Nanobody design against ferredoxin

The target is ferredoxin, a small iron-sulfur electron carrier, and the sequence here may cover just one domain of it.

Target sequence: MAGENLTGQQAISEQAQQSAKKYQILHDRPNCIGCAACAAVAPDFWTMHEDGKSDIVGCKKRDDEWEELDIEEKDFQVNKEAADSCPVNVIHIVNKETGEKII

Starting nanobody (VHH): QWQLVESGGGLVQAGGSLRLSCTASGFTFSDLNSGWYRQTAGNEREWVAFINIDGDTHYADSVEGRFTISRDNAKNTVYLQMNSLKPEDTAVYYCAAISVGKGLLPPGLYWGQGTPVTVSS

Modelled complex:
Amino acid sequence: MAGENLTGQQAISEQAQQSAKKYQILHDRPNCIGCAACAAVAPDFWTMHEDGKSDIVGCKKRDDEWEELDIEEKDFQVNKEAADSCPVNVIHIVNKETGEKII
Amino acid sequence: QWQLVESGGGLVQAGGSLRLSCTASGFTFSDLNSGWYRQTAGNEREWVAFINIDGDTHYADSVEGRFTISRDNAKNTVYLQMNSLKPEDTAVYYCAAISVGKGLLPPGLYWGQGTPVTVSS
């Protein structure tokens, strides 16, 4: 059936894309002090908001104002550098497959 | 060309004080966030203190209450006053300026050469 074949192929593609996004960035934005180091180190992923705090580009914002973004392995290192640059350690990265809190 | 020059490091006994200076040329500190970091042999650089464009200050837990960061815009200089020094404060201290590239320096962290501080017991 063409519809089932297209649905199956779409489901496989979505599952593959979810698999490729092995890591999640978490940003405890309420506790951000606005140093801008993350945006300086990783300008493609971090930008400064008008309120003086940083945002993850393309994130999902939670009700508690934390920000989330799922990323592929190729984007891990630059975001690890952004997290390492944070003086108050409010940027975290989790391995979604294992649950390991990397930073 | 830009430059950051730290000075004021040296040898001091535990309980003593030092004042570090970081003077910029080629750009203006009042336009950038800035701070102090330190590094011991075999370890990564550790954040110490931060001052933003608006003058708000923040400190690492290990130095809060003992160290004070300040900025003198007329002299284009950031200071770190270090009081009640401990042997564990022994490190090379680095001044940093932080640019997001908004019509100024390209995005990045900009570092001085470092000034060594040794605190003897």
């Amino acid at each position: 059936m063409a519809g089932e074949n297209l649905t199956g192929q779409q489901a496989i593609s979505e599952q593959a894309q979810q698999s490729a996004k092995k890591y999640q960035i978490l940003h405890d934005r309420p506790n951000c002090i606005g140093c801008a180091a993350c945006a300086a180190v990783a300008p493609d992923f971090w930008t400064m908001h008008e309120d003086g705090k940083s945002d993850i580009v393309g994130c999902k914002k939670r009700d508690d104002e934390w920000e989330e973004l799922d990323i592929e392995e190729k984007d891990f290192q630059v975001n690890k550098e952004a997290a390492d640059s944070c003086p108050v350690n409010v940027i975290h990265i989790v391995n979604k497959e294992t649950g390991e809190k990397i930073i | 060309q830009w430059q950051l020059v730290e000075s004021g490091g040296g040898l001091v006994q535990a309980g003593g004080s030092l004042r570090l200076s970081c003077t910029a040329s080629g750009f203006t500190f009042s336009d950038l966030n800035s701070g102090w970091y330190r590094q011991t042999a075999g370890n990564e650089r550790e954040w110490v203190a931060f001052i933003n464009i608006d003058g708000d200050t923040h400190y690492a837990d290990s130095v809060e209450g003992r160290f004070t960061i300040s900025r003198d815009n007329a002299k284009n200089t950031v200071y770190l006053q270090m009081n009640s020094l401990k042997p564990e404060d022994t490190a090379v201290y680095y001044c940093a300026a932080i640019s997001v590239g908004k019509g100024l320096l390209p995005p990045g962290l900009y570092w001085g050469q470092g000034t060594p501080v040794t605190v003897s017991s």

The site is largely nonpolar. It comprises the target loop I33 to A36, helix residues A37, A39, A40, V41 and S85, loop residues P43, P87 and V88, and M48 on a strand. Initially the binder's CDR1 and CDR2 meet target I33 to C35, CDR3 covers the alanine-rich stretch, and framework W47 rests against target P87 and V88. Numbering is sequential along each chain, with no antibody scheme. All structures and binding effects described here are computed, and none is measured.

1. N33L/G108E ranks far worse than the starting design. Binder N33 hydrogen-bonds to the backbone of target G34 and C35, and binder G108 makes a main-chain hydrogen bond with target A40. The mutant cannot be placed reliably on the target. Leucine has no polar side-chain group and glutamate adds bulk and charge, so either could be responsible.

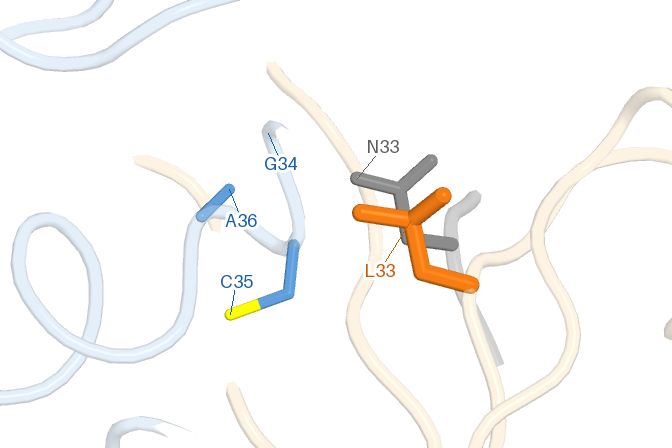
N33L beside target G34, C35 and A36, with the old side chain gray, the new one orange and the target residues blue. Here and below, any dashes link polar atoms that lie close in one sampled model; the text goes by what most predictions agree on, which may be fewer bonds.

2. I98F underperforms the start by a wide margin in silico. Binder I98 lies against target A36 and A37, and with phenylalanine there is no dependable model of the complex. The rigid ring is probably too large for the space beside these alanines.

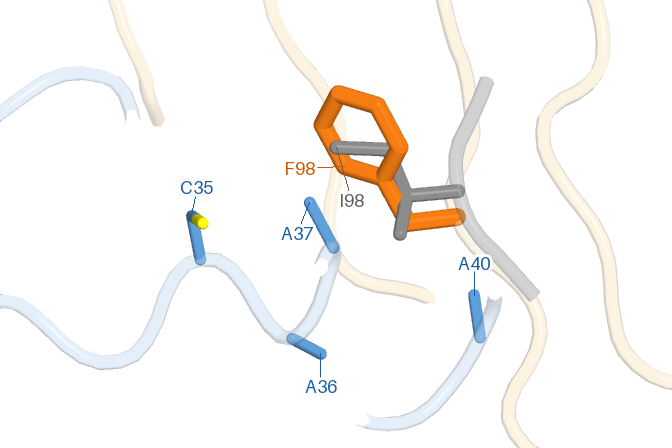
I98F with target C35, A36, A37 and A40.

3. With H58L/I98Y, computed binding goes down sharply. Binder H58 contacts target I33 and binder I98 contacts target A36 and A37, but the mutant's position is uncertain. Another ring at 98 is a likely cause given I98F, although H58L may contribute.

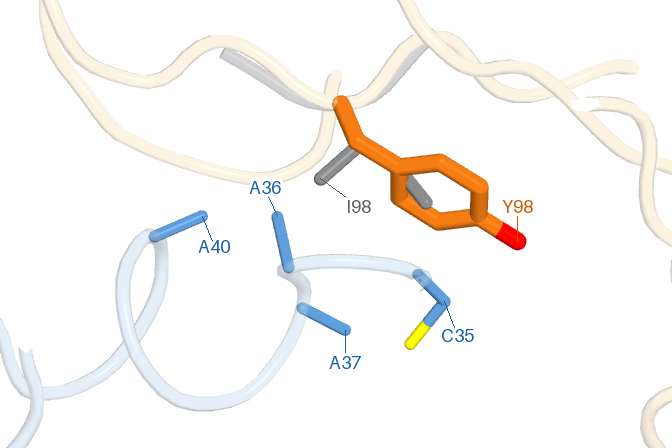
I98Y laid onto the earlier design's pose, with target C35, A36, A37 and A40.

4. F50L ranks better and becomes the best design so far. In CDR2, leucine keeps phenylalanine's contacts with target I33 and C35 and gives up G34, while binder N52 gains a hydrogen bond to the backbone of target I33. The smaller hydrophobic side chain may let CDR2 settle more comfortably against this loop.

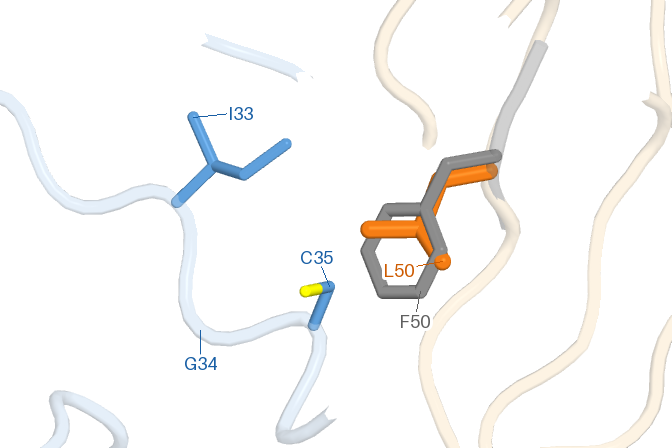
F50L with target I33, G34 and C35.

5. N33D/H58M ranks far below the F50L design. The mutations replace binder N33, which bonds to the backbone of target G34 and C35, and binder H58, which touches target I33. No trustworthy pose results. Aspartate resembles asparagine in shape, but its charged side chain cannot donate a hydrogen bond. That may matter, though its effect cannot be separated from that of H58M.

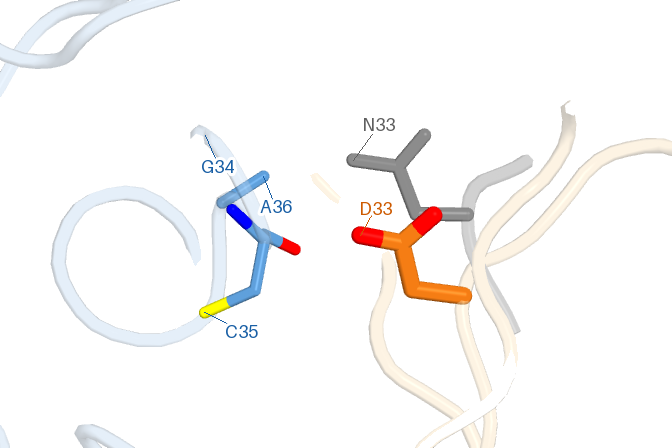
N33D with target G34, C35 and A36.

6. P107L lowers computed binding. Leucine touches target A40 and P43 just as proline does, but neighboring binder G108 loses its main-chain hydrogen bond to A40. Proline's constrained ring probably holds this part of CDR3 in the shape that bond requires.

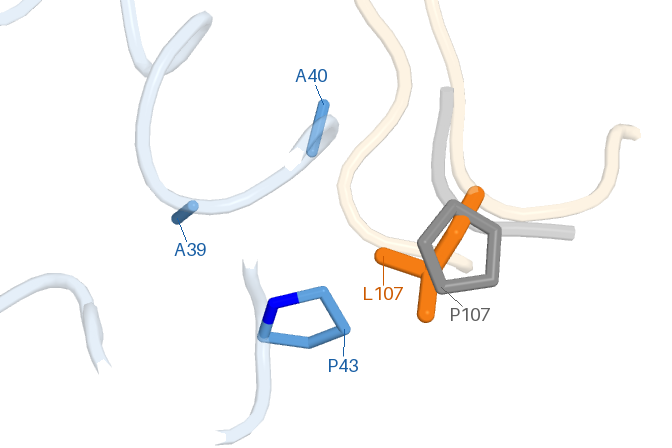
P107L with target A39, A40 and P43.

7. V100T/G108T underperforms heavily in silico. Beforehand, binder V100 sits on target A39 and binder G108 bonds to target A40; afterwards, the complex is too uncertain to interpret. Threonine brings a hydroxyl to a nonpolar contact at 100 and a branched side chain to a close backbone approach at 108, and either could be costly.

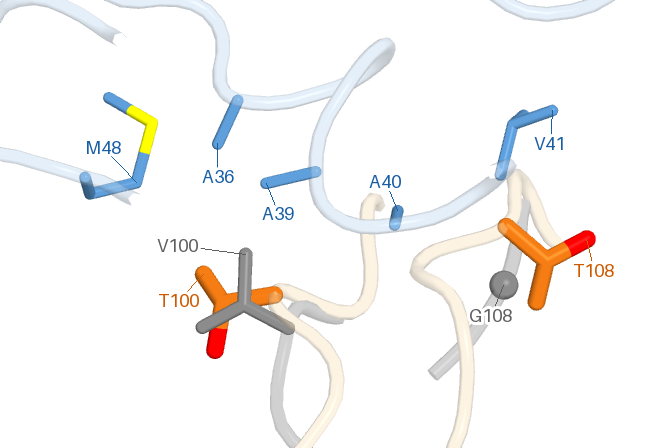
V100T/G108T laid onto the earlier design's pose, with target A36, A39, A40, V41 and M48.

8. H58Y/G108K ranks far worse. Binder H58's contact with target I33 and binder G108's bond with target A40 give way to no clear binding mode. Every mutant so far that replaces G108 fares poorly, which suggests that glycine matters, but each also carries a second mutation.

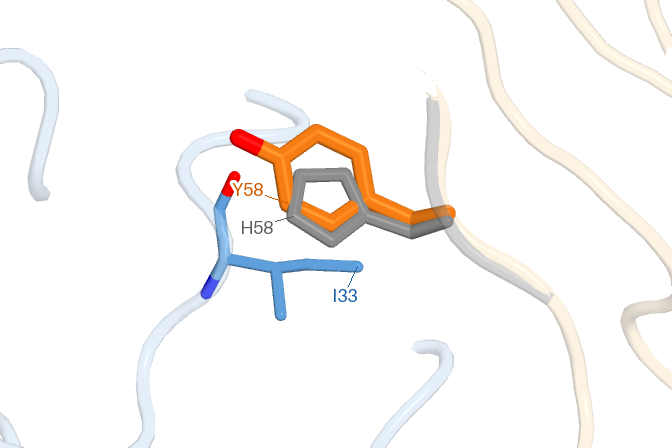
H58Y laid onto the earlier design's pose, with target I33.

9. For L50F/I98R, computed binding falls steeply. Binder L50 contacts target I33 and C35, and binder I98 at this stage contacts target C35, A36 and A37. The mutant has no reliable placement. Restoring F50 undoes an earlier gain, but the starting design docks with that residue, so a long, charged arginine on this nonpolar patch seems the greater problem.

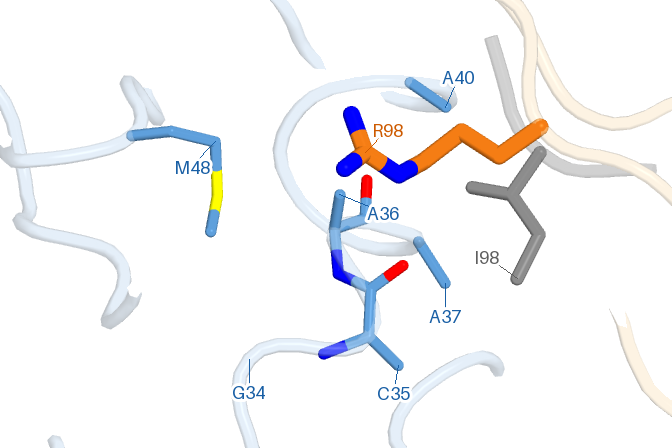
I98R laid onto the earlier design's pose, with target G34, C35, A36, A37, A40 and M48.

10. L109W ranks worse. Leucine at this CDR3 position reaches target A37 and V41, whereas tryptophan keeps only A37, and binder I98 loses its own contact with A37. The large indole appears to disturb the neighboring packing while leaving V41 uncovered.

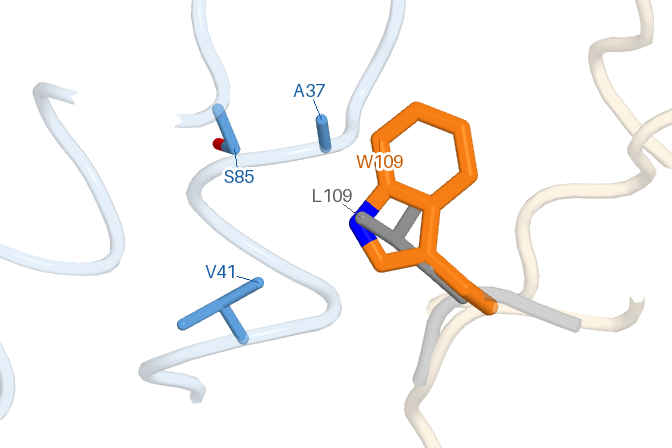
L109W with target A37, V41 and S85.

11. L50F/G108K greatly underperforms the best design so far in silico. It alters binder contacts with target I33 and C35 at position 50 and with target A40 at position 108, and yields no credible complex. Since F50 is compatible with docking in the starting design, lysine is the stronger suspect, though it is not tested alone.

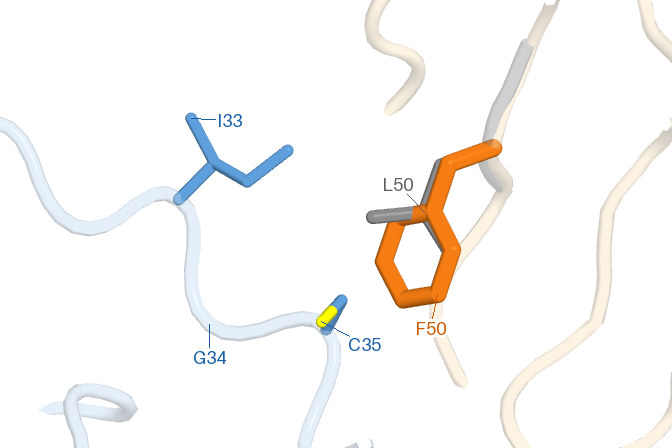
L50F laid onto the earlier design's pose, with target I33, G34 and C35.

12. S99D leaves computed binding essentially unchanged and is not carried forward. Serine and aspartate both only graze target A40, although binder V100 gains a contact with that alanine. The charge is probably tolerated because this CDR3 side chain takes little part in the interface.

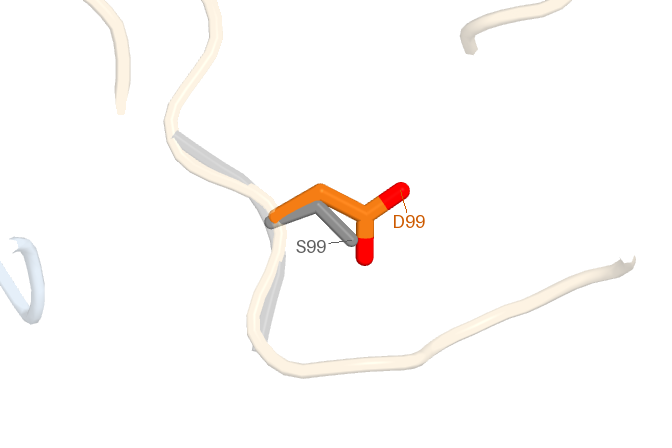
S99D, with no target residue close enough to be drawn.

13. V100I/L109I outperforms the F50L design in silico, and both mutations join it in the best design so far. Binder I100 keeps valine's contact with target A39 and extends to M48, while binder I109 retains target V41 and lets go of A37. An extra carbon reaching the hydrophobic methionine is a plausible source of the gain, but neither mutation is isolated.

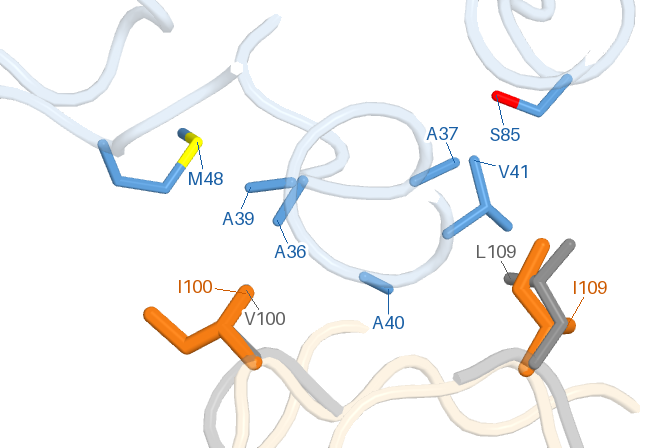
V100I/L109I with target A36, A37, A39, A40, V41, M48 and S85.

14. S99P/I100V ranks far worse. Binder position 100 shifts from target A39 and M48 to A36, and the faint contact at 99 moves from target A40 to A36. Binder I98 also loses target C35, and binder P107 loses target A40. Valine sits on A39 in earlier designs, so this broad rearrangement suggests that proline distorts the CDR3 backbone, although the pair is only tested together.

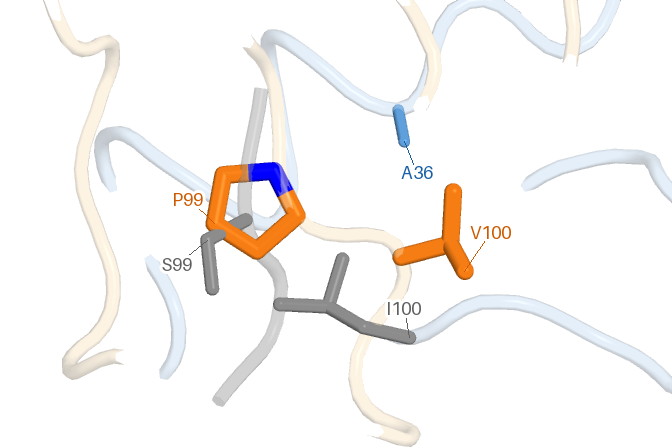
S99P/I100V with target A36, the old binder laid onto the new pose.

15. Computed binding goes down with N33V. Valine still touches target C35 but cannot reproduce asparagine's hydrogen bonding to the backbone of G34 and C35, and binder I98 loses its C35 contact too. This single mutation supports the inference that the target's loop backbone needs a polar partner in CDR1.

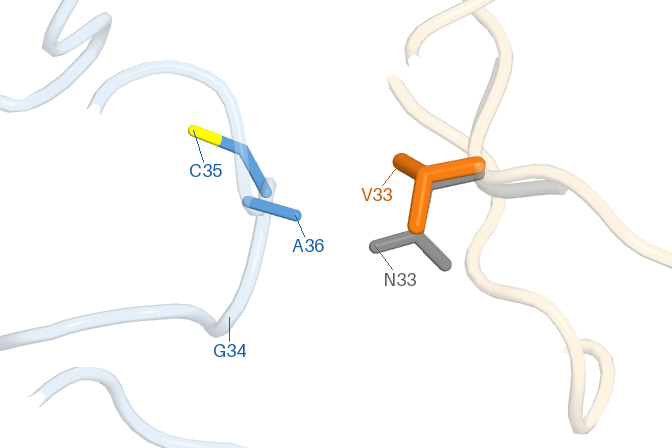
N33V with target G34, C35 and A36.

16. I98Y on its own ranks far below the best design so far. Isoleucine here lies against target C35 and A36, whereas tyrosine contacts A37 instead, and binder P107 comes away from target A40. Together with I98F, this suggests that an aromatic ring at 98 prevents CDR3 from seating closely.

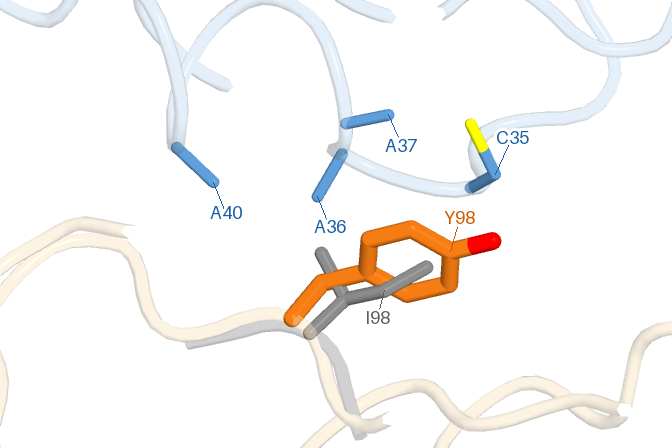
I98Y with target C35, A36, A37 and A40.

17. G108M underperforms in silico. The main-chain hydrogen bond with target A40 disappears, and methionine merely brushes that residue. Although the bond uses no side-chain atoms, it probably depends on the close approach or the backbone angles that glycine permits.

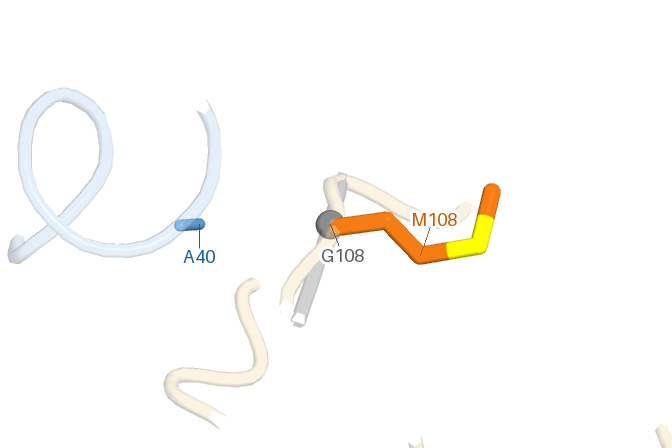
G108M with target A40.

18. With F29V/N52L, computed binding goes up, and both mutations are kept. Binder position 29 in CDR1 has no persistent target contact before or after. In CDR2, N52's hydrogen bond to the backbone of target I33 gives way to glancing leucine contacts with I33, G34 and C35. Binder N33 and I98 also stop packing against target C35. These contacts do not explain the gain, and neither mutation can be credited separately.

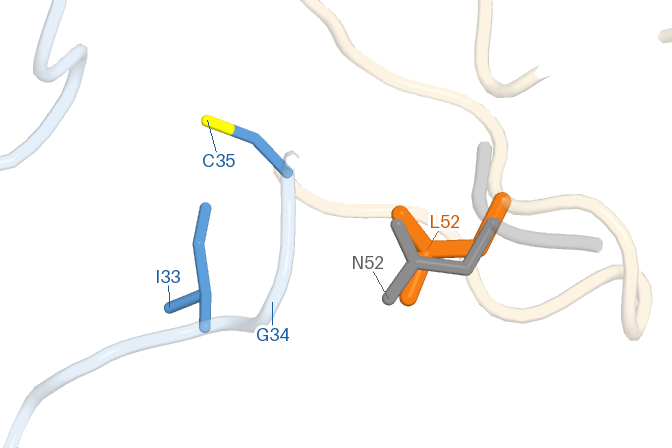
N52L with target I33, G34 and C35.

The best design overall is F29V/F50L/N52L/V100I/L109I, which ranks far better than the start and has a confidently predicted interface.

Final sequence: QWQLVESGGGLVQAGGSLRLSCTASGFTVSDLNSGWYRQTAGNEREWVALILIDGDTHYADSVEGRFTISRDNAKNTVYLQMNSLKPEDTAVYYCAAISIGKGLLPPGIYWGQGTPVTVSS

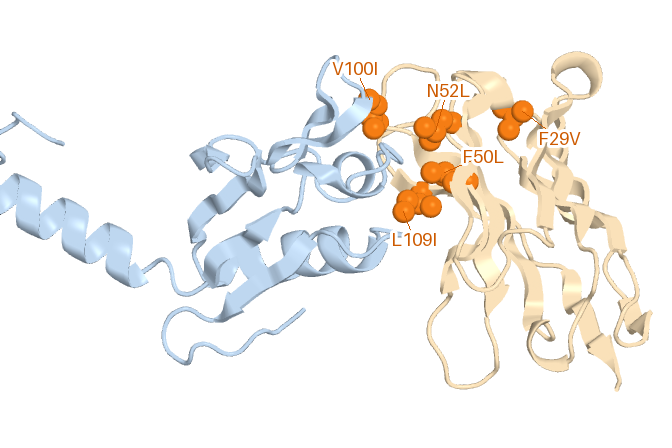
The whole final complex, with the target pale blue, the binder pale orange and the side chains that differ from the start as orange spheres.

The predictions favor a binder that covers this nonpolar site with aliphatic side chains and hydrogen-bonds to its backbone. At the target's I33 to C35 loop, they favor asparagine at binder 33 for backbone bonding and leucine over phenylalanine at 50. Binder W47 lies against target I33 and P87, and binder H58 against I33, but W47 is never mutated and H58 never alone, so their best identities remain open. Binder V29 and L52 are supported only as a pair.

In CDR3, the predictions favor I98 against target A36 and A37, P107 against target A40 and P43, and G108 for the main-chain bond to A40. Jointly, they also favor binder I100 against target A39 and M48 and binder I109 against target V41. They argue against aromatic rings at 98, tryptophan at 109, valine at 33, leucine at 107 and replacing the glycine at 108. Arginine at 98, proline at 99, threonine at 100, and leucine or aspartate at 33 also look unfavorable, on the weaker evidence of double mutants.